# Substitutions in a nanobody against a Cyperoideae dirigent protein

Target, a dirigent protein from Cyperoideae (possibly one domain of it): MAMSNSLYLLCLLHLLPLTSVSGSFGTLEEKQTHIKLYFHEIISGPNETSFIVAGPNLTSHVFGDIVIFDNALREGPDPSSKLIGRAQGTSILASQTDQSVLTAINFVFTQGRINGSTIALFGRVSASDTTAERTVIGGNGLFRMARGYAISSVVNASTESYIIEFNFHLIHY

Starting nanobody, numbered sequentially along the chain: QVQLVESGGGLVQPGRSLRLSCAASGYTIRGSFTAWYRQAPGKQRELVASILPYVGIYYADSVKGRFTISRDNGKNTVYLQMNSLKPEDTAVYYCNVDAKDYWGQGTQVTVSS

Folding the sequences together gives this model.
């Protein structure tokens, strides 16, 4: 079973994907895209990127708290790796019992051919798990109408930062 | 003043289990980064496991499937359940809390026949 990469390279045959004017002759070609990237959250020091902004306890994470973050997206797990965008979103501490969070994250790309595009991710993360799956509920730009999922895992941790690997599996047009 | 007291270390035979405890005082561990590190003689201190608040749990590859980190918020205590111990697990084990440099004095684990 050989993996076929050819479908990812056939975008030259696409018609304007959202033009209703050309819909009678064009079809949206389905694309499958796999993206690996690294989400860098800084939790201490002068460059902190996430904060508890509302809820019953603004100094430690408890049920009812709301966290806002704006974290770097990079090509690799090294903090000096090339910046490719920002993950901007919220974590809502919505579980009374199992240390899980509901997350809504916009992955905003700022470099390369996907500059200006976004992927919208929504779903639950359990603090008791080593990996998490969350749902791609949309996107814009090159990822308009995207659906799919992302698998994430913590790949490095220190007293100052977390580094989370994301592997996206997208269907878009 | 933050104090962290590790306990539960000892001398055990390979294949056995130990449960380490780290009791915190002067600091509430719920919602905080908590971790176990270890340092074998002549080696650098290495991260073994951590609870990342509302992000997930991290395990070093050398301990995945054998060790389990957990927390009891009511006792303000972090645990490391260590199963199927190997001689390579011999080290002083330290707990760490709150991304800042709060450390206990350590507890010795020795795995040998």
């Amino acid at each position: 079973m050989a993996m076929s990469n050819s479908l990812y390279l056939l975008c030259l045959l696409h018609l304007l994907p959202l033009t209703s004017v050309s819909g009678s002759f064009g079809t949206l070609e389905e694309k499958q895209t796999h993206i690996k990237l690294y989400f860098h959250e800084i939790i201490s020091g002068p460059n902190e990127t996430s904060f508890i902004v509302a809820g019953p306890n603004l100094t430690s994470h408890v049920f009812g708290d709301i966290v806002i973050f704006d974290n770097a997206l990079r090509e690799g797990p090294d903090p000096s790796s090339k910046l490719i965008g920002r993950a901007q979103g919220t974590s809502i501490l919505a579980s009374q019992t199992d240390q899980s969070v509901l997350t809504a994250i916009n992955f905003v790309f700022t470099q390369g051919r996907i500059n200006g595009s976004t992927i919208a991710l929504f779903g639950r993360v359990s603090a008791s798990d080593t990996t998490a799956e969350r749902t791609v509920i949309g996107g814009n730009g090159l990822f308009r109408m995207a659906r799919g999922y992302a698998i994430s895992s913590v790949v490095n941790a220190s007293t100052e930062s977390y580094i989370i690997e994301f592997n996206f599996h997208l269907i878009h047009y | 003043q933050v104090q962290l007291v590790e306990s539960g270390g000892g001398l055990v035979q390979p294949g056995r289990s130990l449960r380490l405890s780290c009791a915190a005082s002067g600091y509430t561990i719920r919602g905080s980064f908590t971790a176990w590190y270890r340092q074998a003689p002549g080696k650098q201190r290495e991260l073994v496991a951590s609870i990342l608040p509302y992000v997930g749990i991290y395990y070093a590859d050398s301990v995945k499937g054998r060790f389990t980190i957990s927390r009891d918020n009511g006792k303000n205590t972090v645990y490391l359940q260590m199963n199927s111990l190997k001689p390579e697990d011999t080290a002083v084990y330290y707990c760490n809390v709150d991304a800042k440099d709060y450390w206990g004095q350590g507890t010795q684990v020795t795995v040998s026949s």

All structures and effects described here were predicted by a model, and none was tested in the lab.

## The three CDRs

The first mutant changed alanine 99 to arginine in CDR3, and the modelled interaction stayed about the same. Ala99 had only grazed the target's Thr159. The longer arginine also reached target Ile43, but both contacts were marginal, and the starting design remained the parent.

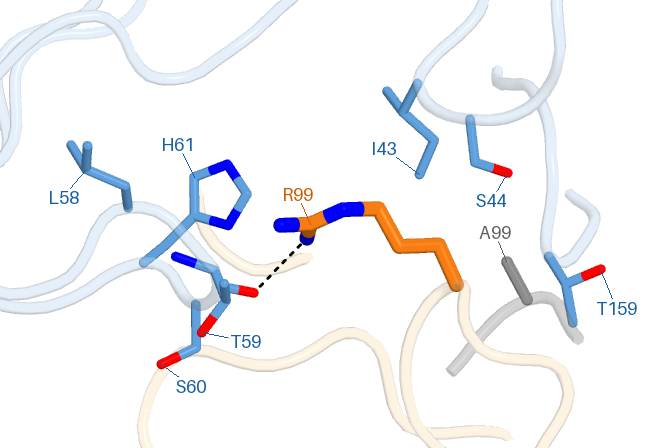
Alanine 99 to arginine near target Ile43 and Thr159, with the old side chain in gray, the new one in orange and target residues in blue. Throughout, dashed lines are the polar contacts of just the one model drawn; the discussion ignores those that don't recur across predictions.

Glycine 31 to tryptophan in CDR1 came with serine 50 to glycine and leucine 52 to arginine in CDR2, and together they weakened the modelled interaction. In the parent, Gly31 and Ser50 made little contact, while Leu52 lay against the target's Val154, Ala157 and Tyr162. A charge would plausibly suit that hydrophobic patch poorly, but the mutant could not be placed reliably, and no single substitution could be blamed.

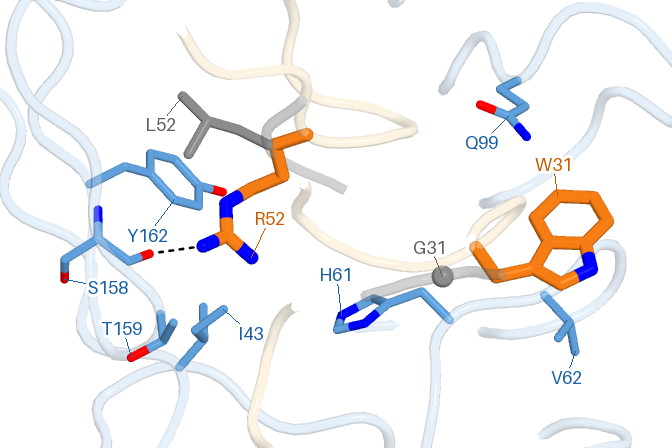
Leucine 52 to arginine and glycine 31 to tryptophan, with target His61, Gln99 and Tyr162.

With tyrosine 54 to leucine in CDR2, the modelled interaction got stronger. The tyrosine had rested on the target's His61 and Val101. Leucine kept His61 and exchanged Val101 for Val67, Ser91 and Leu93, suggesting that a branched aliphatic side chain fitted this largely nonpolar strand surface better than a long ring with a hydroxyl. This mutant became the parent.

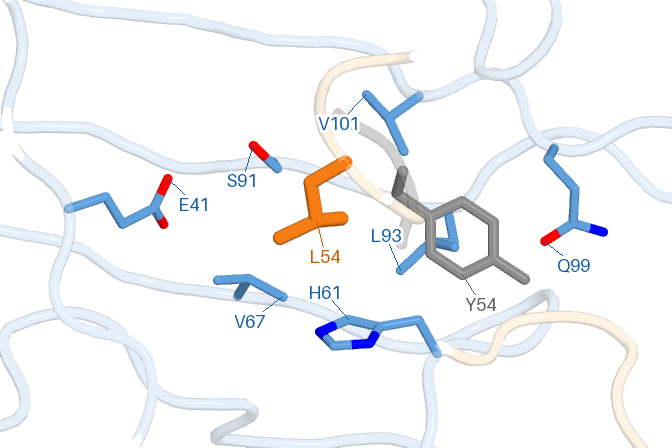
Tyrosine 54 to leucine among target His61, Val67, Ser91, Leu93 and Val101.

Combining glycine 31 to threonine, serine 50 to asparagine and tyrosine 58 to phenylalanine made the modelled interaction much weaker. The parent's Gly31 backbone had hydrogen-bonded to the target's His61 and Gln99, Ser50 had brushed Ala157, and Tyr58 in CDR2 had lain along the target strand from Val154 to Ala157. Threonine may have strained the CDR1 backbone, but without a dependable structure for the mutant, the cause stayed open.

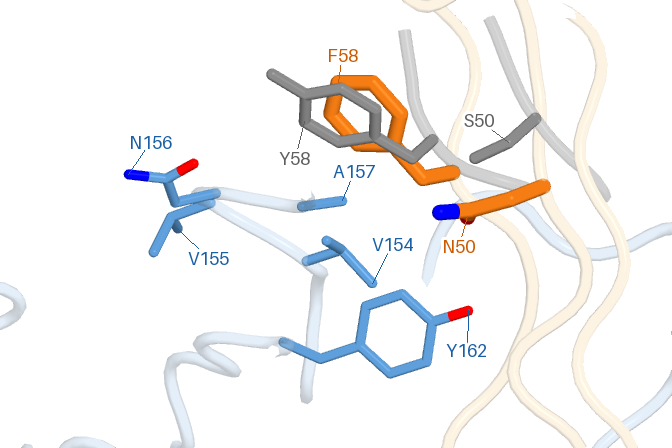
Tyrosine 58 to phenylalanine and serine 50 to asparagine beside the target strand from Val154 to Ala157.

Alanine 99 to arginine, now on the Leu54 parent, left the modelled interaction essentially unchanged. Ala99 already sat against target Thr159. Arginine kept that contact, hydrogen-bonded to the Thr159 backbone and leaned on target Ile43. The cost of ordering and partly desolvating a flexible, charged side chain may have cancelled those gains. Alanine was retained.

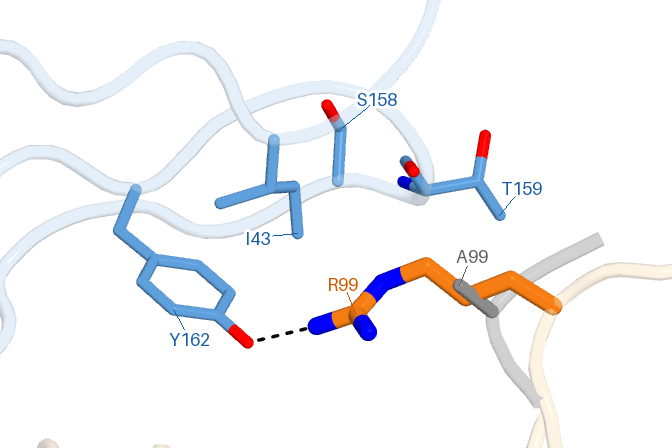
Alanine 99 to arginine, with target Ile43, Ser158 and Thr159.

## Around the target's Tyr162 and Thr159

Changing valine 55 to alanine in CDR2 made the modelled interaction much stronger. Valine had touched the target's Val154, Tyr162 and Ile164, whereas alanine kept only Tyr162. Elsewhere, the binder's Pro53 backbone gained a hydrogen bond to Tyr162 and Phe33 settled onto target Thr159, while Leu54 lost its packing with target Leu93 and Ala99 eased off Thr159. Valine had perhaps acted as a wedge, so that trimming it let the surrounding loops seat differently. Ala55 was carried forward.

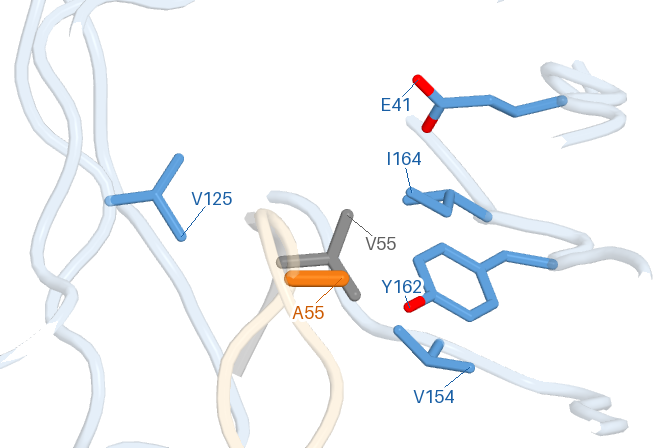
Valine 55 to alanine facing target Val154, Tyr162 and Ile164.

When alanine 99 to arginine was tried on this new parent, the modelled interaction got weaker. Alanine had skimmed the target's Ser44 and Thr159, and arginine pressed against Ile43 and Thr159, but the bond from binder Pro53 to target Tyr162 disappeared. Making room for arginine may have disturbed the new fit of CDR2, a reminder that a substitution's effect depends on its background.

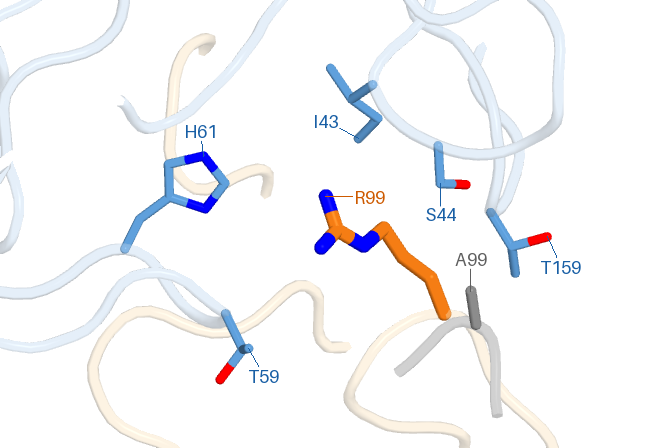
Alanine 99 to arginine beside target Ile43, Ser44 and Thr159.

Alanine 55 to leucine weakened the modelled interaction sharply. Alanine had fitted against target Tyr162, and with leucine no trustworthy bound arrangement emerged. Together with the valine result, this suggested a tight space where a methyl group was preferable to a larger hydrophobic side chain.

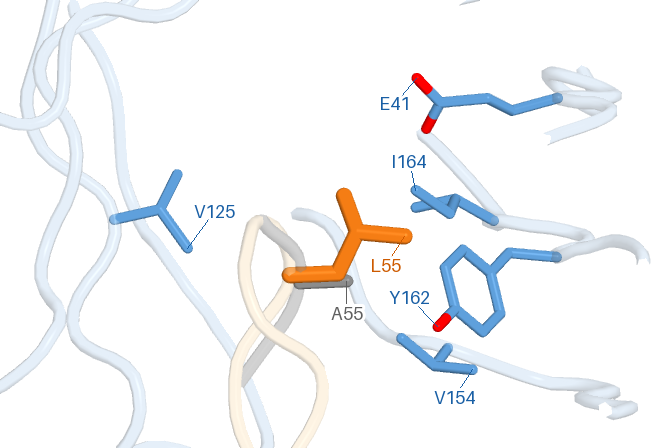
Alanine 55 to leucine, with target Val154, Tyr162 and Ile164.

The next mutant changed leucine 52 to phenylalanine, and the modelled interaction became far weaker. Leucine had spanned the target's Val154, Ala157 and Tyr162. The ring retained only Tyr162, and binder Pro53 lost its hydrogen bond to that residue. Hydrophobicity alone was apparently not enough here, since a broad, rigid ring seemed unable to follow the same surface.

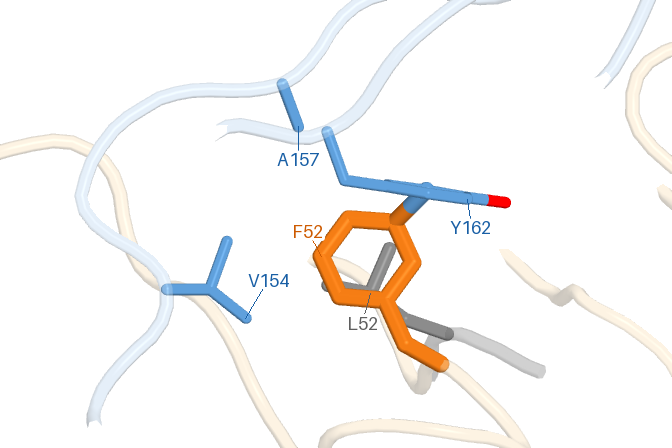
Leucine 52 to phenylalanine next to target Val154, Ala157 and Tyr162.

## CDR1 and its neighbouring loops

Glycine 31 to serine gave a weaker modelled interaction. Glycine had formed a backbone-to-backbone hydrogen bond with target His61, while serine made only glancing contacts with the target's Ser60, His61 and Gln99. New packing between binder Ala99 and target Thr159 did not compensate. Glycine permits close approaches and backbone angles that other residues resist, and the His61 bond probably relied on that freedom.

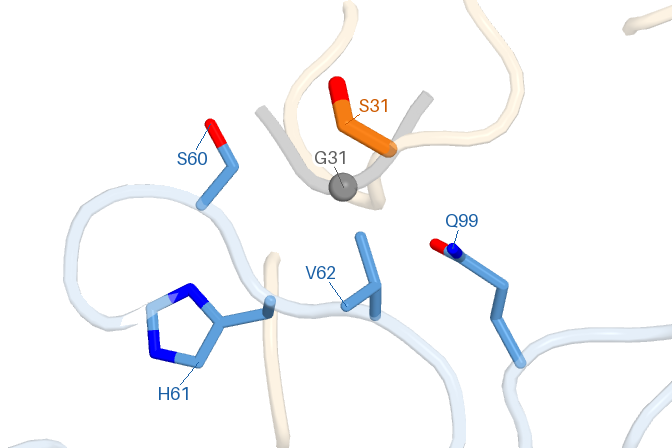
Glycine 31 to serine near target Ser60, His61 and Gln99.

A mutant carrying phenylalanine 33 to tyrosine, leucine 54 to tyrosine and alanine 55 to valine showed a much weaker modelled interaction. The parent's Phe33 had contacted target Ser158 and Thr159, its Leu54 target His61 and Val67, and its Ala55 target Tyr162. The mutant's placement was too uncertain for comparison. Undoing the earlier gains at 54 and 55 was the likeliest cause, and the effect of Tyr33 could not be separated.

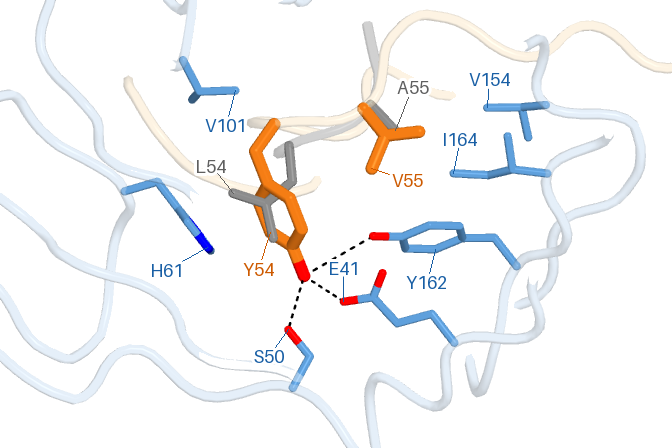
Leucine 54 to tyrosine and alanine 55 to valine, with target His61, Val101, Val154 and Tyr162.

Phenylalanine 33 to tyrosine, leucine 52 to isoleucine and alanine 99 to arginine together strengthened the modelled interaction. Tyr33 held the target's Ser158 and Thr159 more loosely than phenylalanine had, and Ile52 kept target Val154 and Tyr162 but gave up Ala157. Arg99 replaced alanine's faint contacts with packing against the target's Ile43, Ser44 and Thr159.

Nearby, binder Gly31 gained further hydrogen bonding to target His61, and binder Lys100 met Thr159 and formed a salt bridge with target Glu160. The bond from Pro53 to target Tyr162 was lost, so it was evidently dispensable in this setting. The gain belonged to the combination, and all three substitutions passed into the new parent.

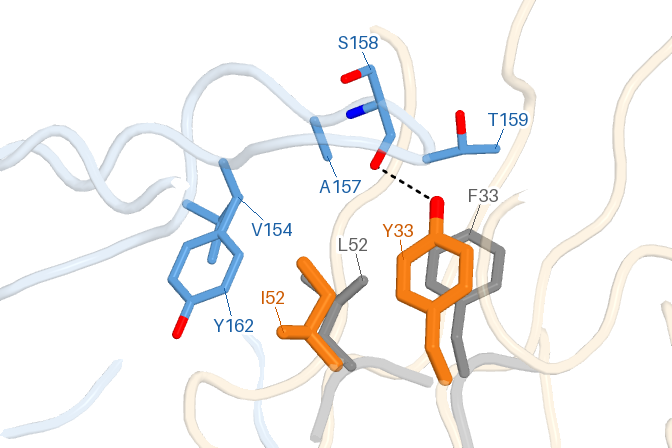
Leucine 52 to isoleucine and phenylalanine 33 to tyrosine, with target Val154, Ser158, Thr159 and Tyr162.

After tyrosine 33 to glutamine and tyrosine 58 to isoleucine, the modelled interaction was far weaker. Tyr33 had only skirted the target's Ser158 and Thr159, whereas Tyr58 had covered the target strand from Val154 to Ala157. Losing that broad aromatic contact seemed the more probable cause, although the substitutions were not tested apart and no reliable complex was obtained.

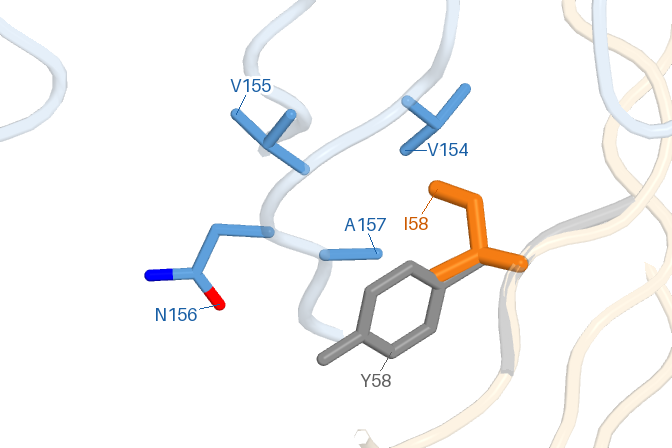
Tyrosine 58 to isoleucine, with the mutant laid onto the parent's pose beside target Val154 to Ala157.

Glycine 31 to arginine greatly weakened the modelled interaction. Glycine's backbone bonds to target His61 vanished. Arginine instead lay against the target's Val62, Phe63 and Gln99, hydrogen-bonded to the backbones of Ser95, Gln96 and Asp98, and bonded to Gln99 through its own backbone. As with serine, giving up the close approach to His61 appeared to cost more than the new contacts returned.

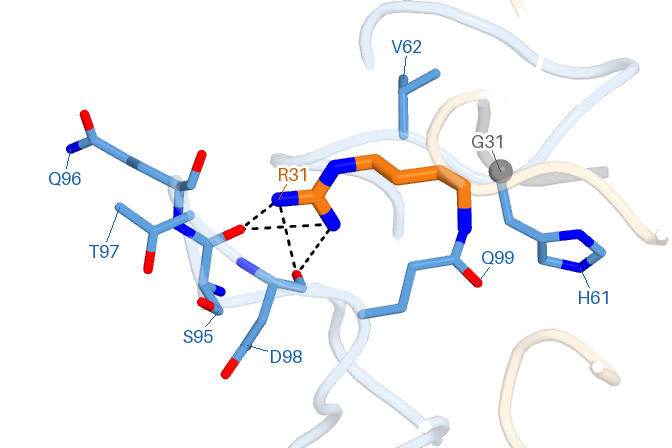
Glycine 31 to arginine among target His61, Val62, Ser95, Gln96, Asp98 and Gln99.

## CDR2 and CDR3 along target Ala157 to Glu160

Pairing serine 50 to leucine in CDR2 with lysine 100 to glycine in CDR3 made the modelled interaction stronger. Leu50, like serine, only brushed target Ala157. Gly100 lost lysine's salt bridge to target Glu160 and most of its contact with Thr159, while binder Tyr33 gained packing against target Ile43. Removing the lysine may have let the loops resettle, but the contacts did not clearly explain the gain or show which substitution supplied it. Both were kept.

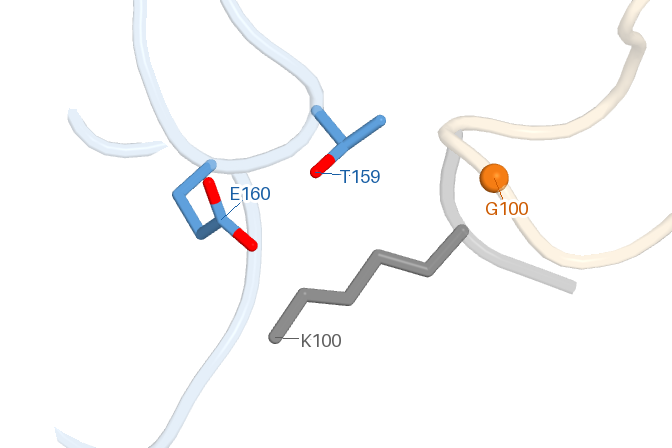
Lysine 100 to glycine beside target Thr159 and Glu160.

## The whole interface

That mutant was the best design overall, with a much stronger modelled interaction than the starting nanobody. It differed from the start by Tyr33, Leu50, Ile52, Leu54, Ala55, Arg99 and Gly100.

Final sequence: QVQLVESGGGLVQPGRSLRLSCAASGYTIRGSYTAWYRQAPGKQRELVALIIPLAGIYYADSVKGRFTISRDNGKNTVYLQMNSLKPEDTAVYYCNVDRGDYWGQGTQVTVSS

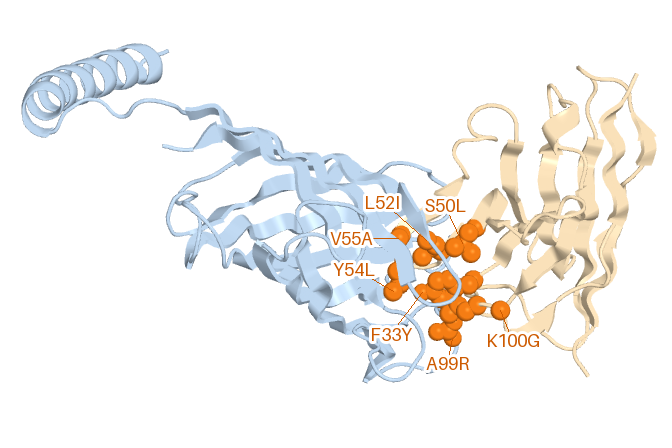
The final complex, with the target in pale blue, the binder in pale orange and side chains that differ from the start as orange spheres.

The predictions favored an interface carried mainly by CDR2, with carefully sized hydrophobic side chains: leucine or isoleucine at 52 against target Val154 and Tyr162, leucine at 54 against target His61 and Val67, and alanine at 55 against Tyr162. Tyr58 covered the target strand from Val154 to Ala157 and looked worth keeping, although it was never changed alone. Supporting contacts that went untested included framework Leu47 on target Ala157, Pro53 on target His61, and Ile57 and Tyr59 along the target loop from Ser128 to Thr130.

In CDR1, the predictions favored glycine at 31, with its backbone bonded to target His61 and Gln99. Tyr33 and Arg99 ended up against target Ile43, but they, like Leu50 and Gly100, were favored only in combinations. The substitutions to avoid, by the same predictions, were an added side chain at 31, an aromatic ring at 52 or 54, and extra bulk at 55, even when the larger residue offered more contacts.